# Mutations in a nanobody designed against an AsnC family protein

The target is an AsnC family protein from Pelagimonas varians.

Target sequence: MTCLFVQIQCRPGTTYKVADEIALREFHSELYSTSGQYELLMKLYVPEDEDVGKYINAKLMDIDGIERTFTTLTFKAF

Starting nanobody binder, numbered sequentially along the chain: QVKLEESGGGSVQTGGSLRLTCAASGRTDRLNSMGWFRQAPGKEREFVSGILVRGKATGYADSVKGRFTISRDNAKNTVDLQMNSLKPEDTAIYYCAASFVFGPKLKEELVDYWGQGTQVTVSS

Modelled complex:
Amino acid sequence: MTCLFVQIQCRPGTTYKVADEIALREFHSELYSTSGQYELLMKLYVPEDEDVGKYINAKLMDIDGIERTFTTLTFKAF
Amino acid sequence: QVKLEESGGGSVQTGGSLRLTCAASGRTDRLNSMGWFRQAPGKEREFVSGILVRGKATGYADSVKGRFTISRDNAKNTVDLQMNSLKPEDTAIYYCAASFVFGPKLKEELVDYWGQGTQVTVSS
């Protein structure tokens, strides 16, 4: 499993609806409210042979309120 | 700071029901999830149930699914755990938990505030 962090930018007023929808889908490990240009930070694990971009898009594509995402791959913890 | 106060604990017979209530007060604006953990004698504290503070998502440990129901009362700023079909194995101290993280299935290490706990005892 590969650990990913996804920052999620939400349209104004939609952050809690987006968070609730993500929580209902139960594919994430952790979900945080954040400050700055993004409203949410999500941690999740993806199978190592999976196309990361396709996997994330498939999990999020139909959630209304998401404007953009930014995915950070991790390789190995120190 | 956030203060969590549990109520509703007590003793019941196997098959009985109890309703626990957790009231949150103080700076609750940053909380995103609340829920319940329990600790039986000689065991580690375990997740029971959780709910998003501003949403509908709920989570349950497998051992309580179908018997326990978590709910939120926005007017009272409380989170309730309805416990039905209670078994002796449910005997434990139940702790209200709150987190800045969006649960509903909370990891213990991500809990930011704990209540003092309330005893639930289920007799044969």

All structures and outcomes here are computed predictions, with no laboratory measurement behind them.

## Trial 1: p.Gly103Pro

If the binder undergoes p.Gly103Pro in CDR3, its complex with the target is predicted to form less readily. Proline restricts the backbone and removes its amide hydrogen, which this loop may tolerate poorly. Neither the variant nor the start is placed reliably on the target, so contacts cannot confirm this.

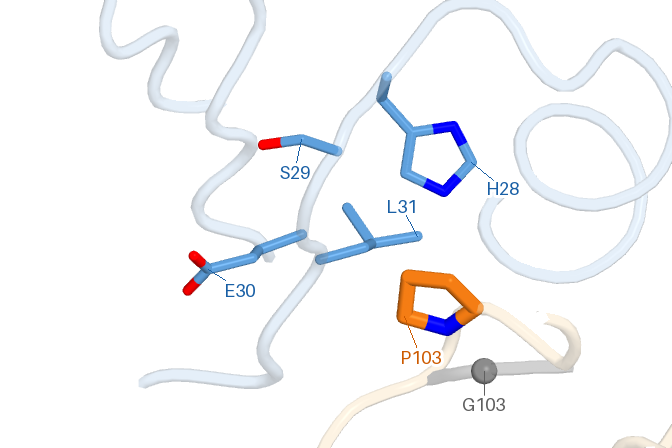
Close-up of p.Gly103Pro, with the old side chain gray, the new one orange, and target His28, Ser29, Glu30 and Leu31 blue. Each close-up shows one of several predicted models, with close polar atoms joined by dashes; the text counts only contacts that most of the models share.

## Trial 2: p.Asn32Arg

Following p.Asn32Arg in CDR1, the modeled complex is less stable than that of the start. A small neutral amide becomes a long cation, but without a dependable pose for either design, the cause is unclear.

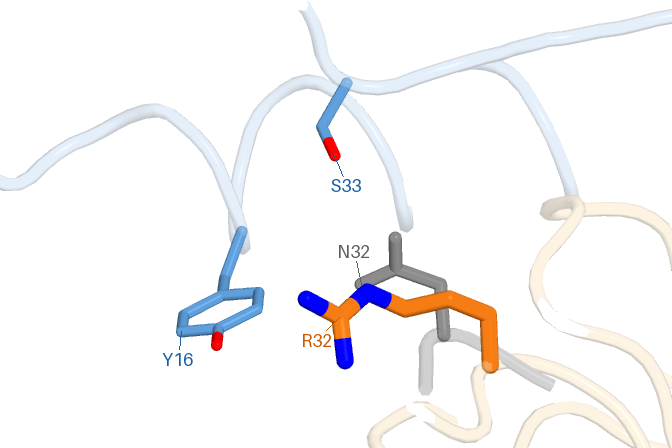
Binder p.Asn32Arg with target Tyr16 and Ser33.

## Trial 3: p.Arg54Leu

Relative to the start, p.Arg54Leu is predicted to disfavor complex formation. It trades a charged hydrogen-bond donor in CDR2 for a hydrocarbon, though placement remains too uncertain to identify a lost contact.

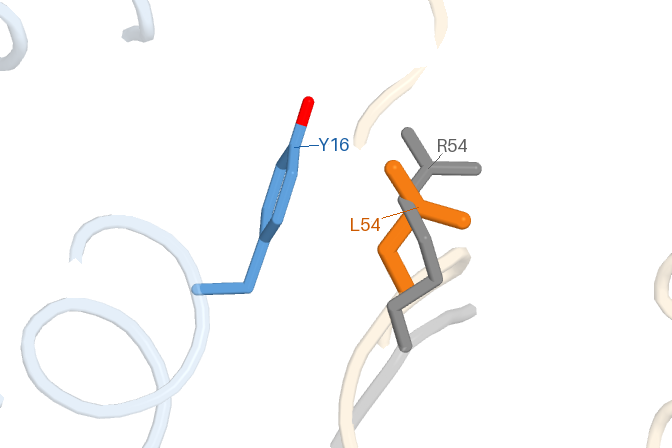
Binder p.Arg54Leu with target Tyr16.

## Trial 4: p.Gly103Glu

Predicted engagement of the target wanes with p.Gly103Glu. The added bulk or negative charge may not suit CDR3, but again no reliable contacts are available. The start remains the current lead.

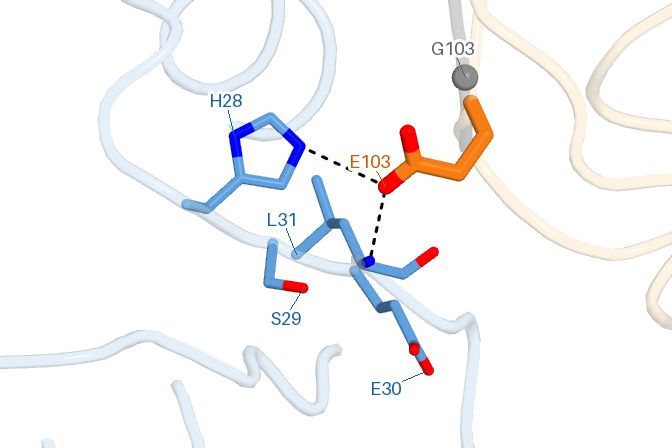
Binder p.Gly103Glu with target His28 through Leu31.

## Trial 5: p.Phe100Arg

Judged against the current lead, p.Phe100Arg confers greatly improved predicted binding. The binder now adopts a defined pose, yet its Arg100 makes no consistent target contact. Replacing an aromatic ring with a flexible, charged side chain may therefore act indirectly, perhaps by reshaping CDR3. The mutation is carried forward.

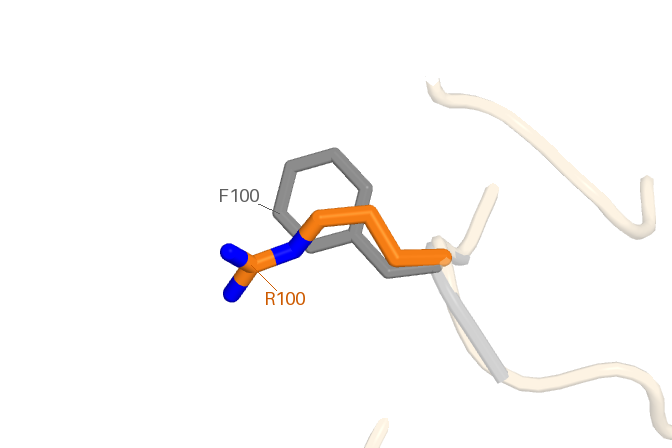
Binder p.Phe100Arg, with no target residue near enough to draw.

## Trial 6: p.Lys56Ser

The modeled complex suggests that p.Lys56Ser leaves binding about the same as in the current lead. This CDR2 residue keeps its backbone hydrogen bond to target Asp20, and serine adds a side-chain bond to the same residue. That bond may only repay the cost of displacing water. The binder retains Lys56.

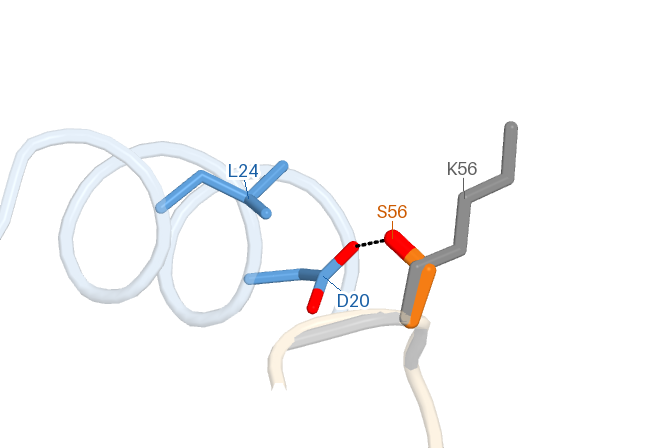
Binder p.Lys56Ser with target Asp20 and Leu24.

## Trial 7: p.Leu52Val

If the binder undergoes p.Leu52Val, the complex is expected to form far less readily. Leu52 in CDR2 rests against Asp20 on the target helix, whereas the valine variant has no reliable placement. The shorter, beta-branched side chain probably cannot fill the same space.

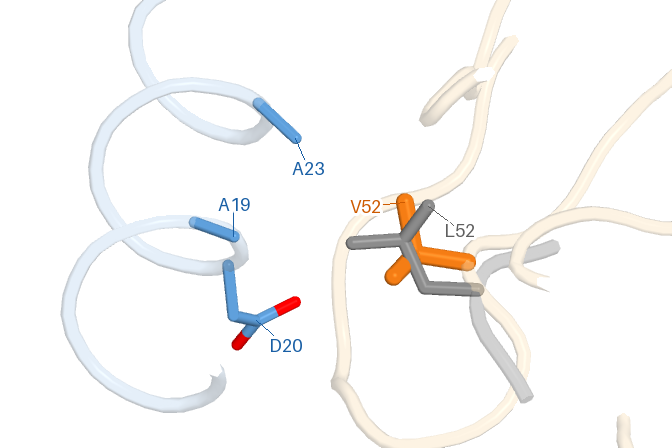
Binder p.Leu52Val with target Ala19, Asp20 and Ala23.

## Trial 8: p.Gly103Asn

Following p.Gly103Asn, the predicted complex is more stable. Glycine offers a backbone hydrogen bond to target His28, while asparagine bonds to His28 and to the strand backbone at target Ser29 and Leu31. Its amide both donates and accepts hydrogen bonds, which plausibly suits an exposed strand edge.

Elsewhere, binder Leu52 and Pro104 gain packing against target Ala23, and binder Phe102 gains a backbone bond to target His28. The mutation joins p.Phe100Arg in the current lead.

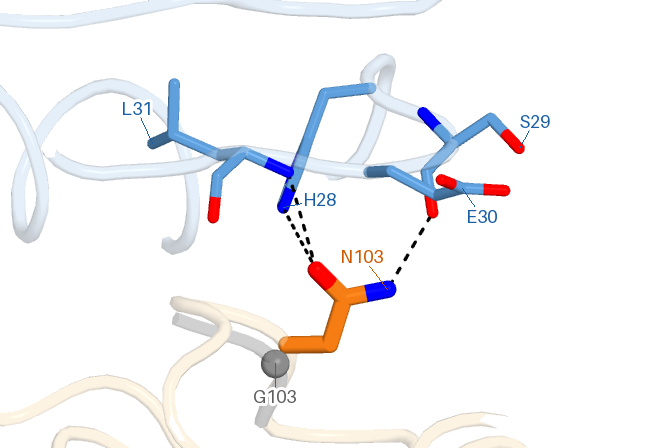
Binder p.Gly103Asn with target His28 through Leu31.

## Trial 9: p.Gly55Leu

Relative to the current lead, p.Gly55Leu strongly disfavors modeled complex formation. Gly55 in CDR2 only grazes target Asp20, yet leucine leaves the pose uncertain. The loop may need a backbone shape that favors glycine, or may lack room for a side chain.

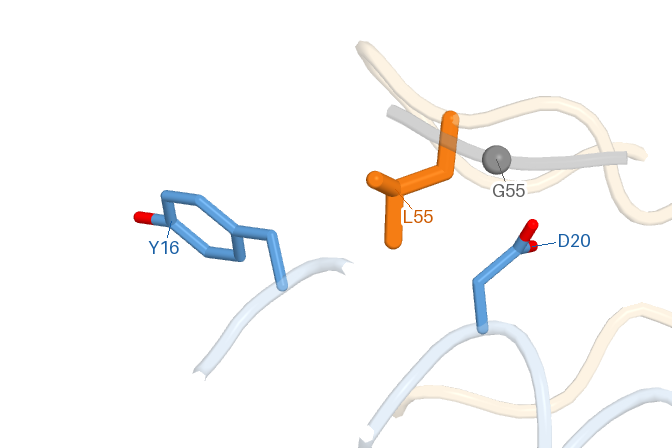
Binder p.Gly55Leu with target Tyr16 and Asp20.

## Trial 10: p.Phe102Trp

Computed engagement of the target falls sharply with p.Phe102Trp. Phe102 in CDR3 nestles between the target's helix (Tyr16, Ala19) and strands (Leu31, Tyr32, Ser33, Leu40), while its backbone bonds to target His28 and the Leu31 backbone. Tryptophan yields no dependable pose, suggesting that its larger ring does not fit this mostly hydrophobic pocket.

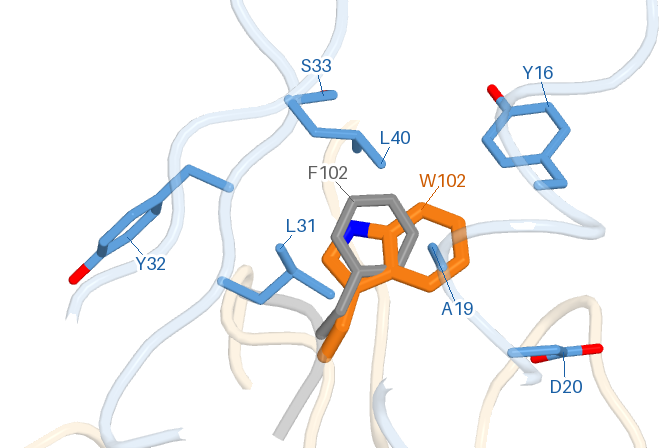
Binder p.Phe102Trp with target residues including Tyr16, Ala19, Leu31, Tyr32 and Leu40.

## Trial 11: p.Val101Gly

Judged against the current lead, p.Val101Gly confers essentially no change in predicted binding. Val101 in CDR3 lies against target Tyr32, whereas glycine merely brushes target Leu31 and Tyr32. Binder Asn103 also loses its bond to target His28, so neither that bond nor the valine packing appears essential. Val101 stays in the binder.

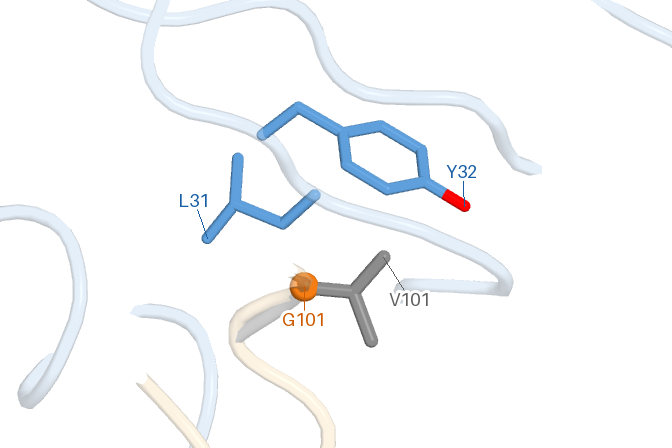
Binder p.Val101Gly with target Leu31 and Tyr32.

## Trial 12: p.Lys107Arg

The modeled complex suggests that p.Lys107Arg tightens binding. Lysine at this CDR3 position hydrogen-bonds to target Ser29. Arginine keeps that bond, adds one to the Ser29 backbone and forms a salt bridge with target Glu30. Both residues are positive, so the gain likely reflects the guanidinium group's reach and wider spread of donors. The current lead becomes p.Phe100Arg + p.Gly103Asn + p.Lys107Arg.

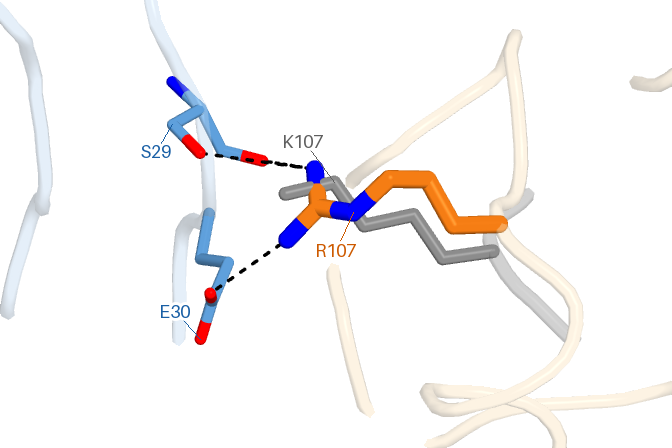
Binder p.Lys107Arg with target Ser29 and Glu30.

## Trial 13: p.Ala57Gly

If the binder undergoes p.Ala57Gly, the complex is predicted to form much less readily. Ala57 in CDR2 sits against target Ala23 and Leu24 and bonds through its backbone to target Asp20. With glycine, no pose is well supported, possibly because losing the methyl group both removes hydrophobic packing and loosens the loop.

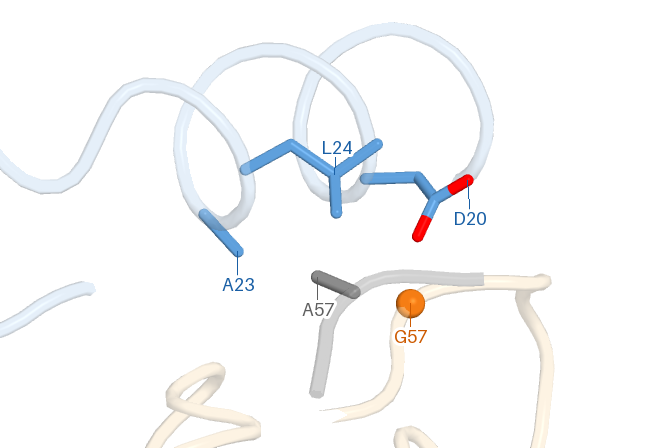
Binder p.Ala57Gly with target Asp20, Ala23 and Leu24.

## Trial 14: p.Asn103Gln

Following p.Asn103Gln, the computed complex is less stable. Glutamine keeps the bond to the target Ser29 backbone but loses those to target His28 and the Leu31 backbone. Binder Arg107 also loses its bond to the target Ser29 side chain. The extra methylene probably pushes the amide out of register with the strand.

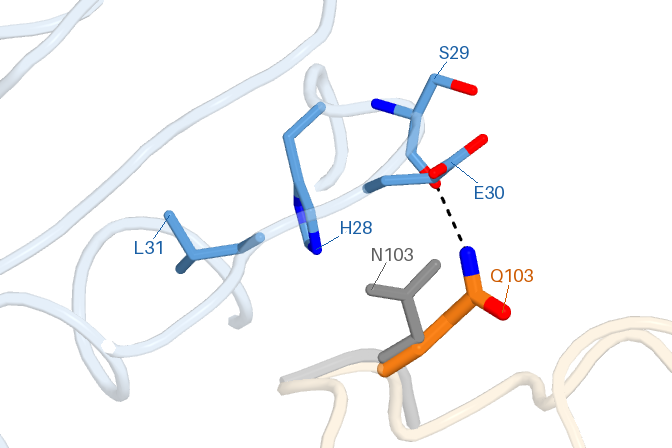
Binder p.Asn103Gln with target His28 through Leu31.

## Trial 15: p.Arg54Leu

Relative to the current lead, p.Arg54Leu is predicted to disfavor complex formation heavily. Unlike in trial 3, the parent's contacts are defined: binder Arg54 both hydrogen-bonds to and lies against target Tyr16. The leucine variant cannot be placed reliably, plausibly because its side chain lacks both the reach and the donor groups.

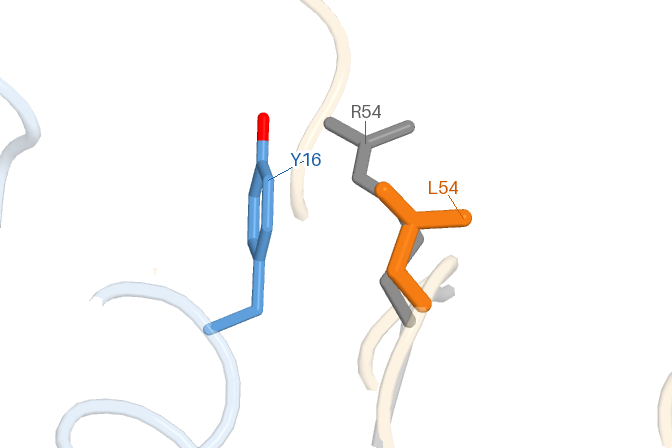
Binder p.Arg54Leu with target Tyr16.

## Trial 16: p.Arg107Met

Modeled engagement of the target drops steeply with p.Arg107Met. The hydrogen bonds to target Ser29 and the salt bridge to Glu30 give way to glancing contact. Binder Arg100 also loses the packing against target Tyr32 that it has in the current lead. Methionine is long but uncharged and donates no side-chain hydrogen bonds, so length alone appears insufficient.

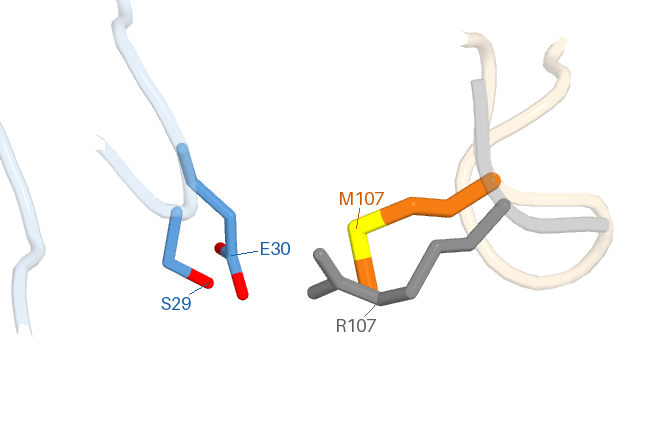
Binder p.Arg107Met with target Ser29 and Glu30.

## Trial 17: p.Phe102Ile

Judged against the current lead, p.Phe102Ile confers greatly diminished predicted binding. Without the phenyl ring between target Tyr16, Leu31 and their neighbors, the pose becomes uncertain. Together with the tryptophan result, this suggests that the pocket selects for size and shape beyond simple hydrophobicity.

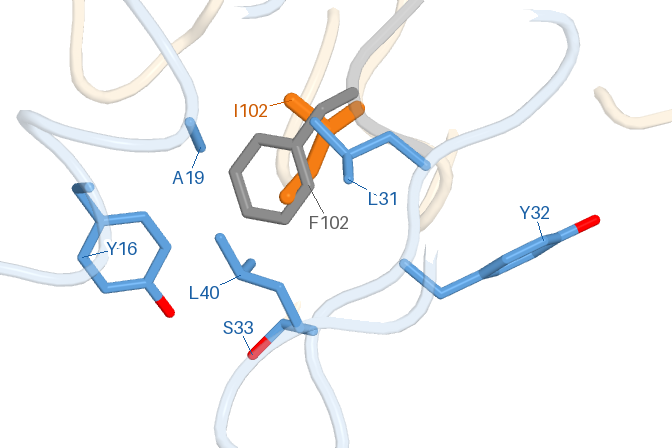
Binder p.Phe102Ile with target Tyr16, Ala19, Leu31, Tyr32, Ser33 and Leu40.

## Trial 18: p.Arg54Lys

The modeled complex suggests that p.Arg54Lys loosens binding. Lysine still rests on target Tyr16 but makes no hydrogen bond to it, and binder Asn103 loses its bond to the target Leu31 backbone. The loss is smaller than with leucine in trial 15, so a long cation seems to replace arginine in part.

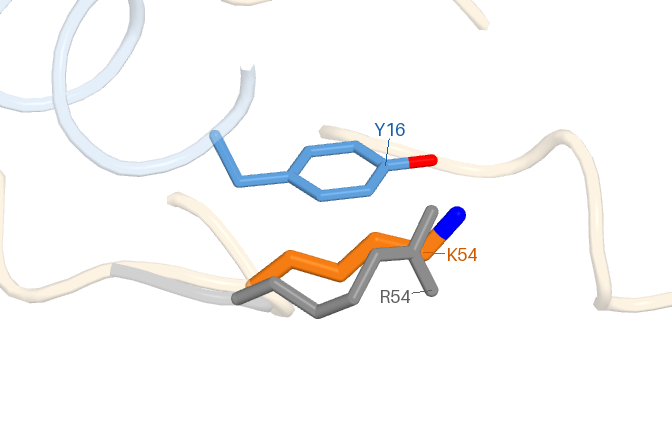
Binder p.Arg54Lys with target Tyr16.

## Final design: p.Phe100Arg + p.Gly103Asn + p.Lys107Arg

The best design carries these CDR3 mutations, has a confidently modeled interface and is predicted to bind far better than the start.

Final sequence: QVKLEESGGGSVQTGGSLRLTCAASGRTDRLNSMGWFRQAPGKEREFVSGILVRGKATGYADSVKGRFTISRDNAKNTVDLQMNSLKPEDTAIYYCAASRVFNPKLREELVDYWGQGTQVTVSS

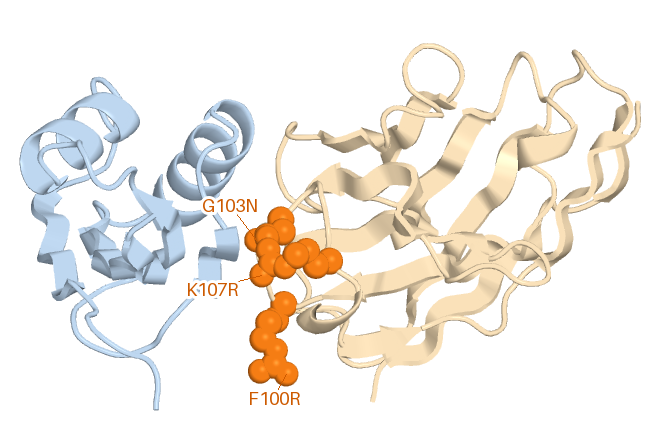
The whole final complex, with the target pale blue, the binder pale orange and side chains that differ from the start as orange spheres.

The predictions favor a binder whose CDR3 fills the target's helix-strand pocket with Phe102 and meets the neighboring strand with polar groups. Binder position 103 prefers asparagine's short amide for the target backbone, and position 107 prefers arginine for target Ser29 and Glu30. Arginine is strongly favored over phenylalanine at binder position 100, although contacts do not explain why.

Against the target helix, the predictions favor a close-fitting CDR2, with Leu52 and Ala57 for packing, Arg54 for target Tyr16, and glycine at position 55. Serine at binder position 56 and glycine at 101 are tolerated without benefit. The binder changes to avoid are resizing Phe102, lengthening Asn103, trimming Leu52 or Ala57, adding bulk at Gly55, and removing the guanidinium group of Arg54 or Arg107.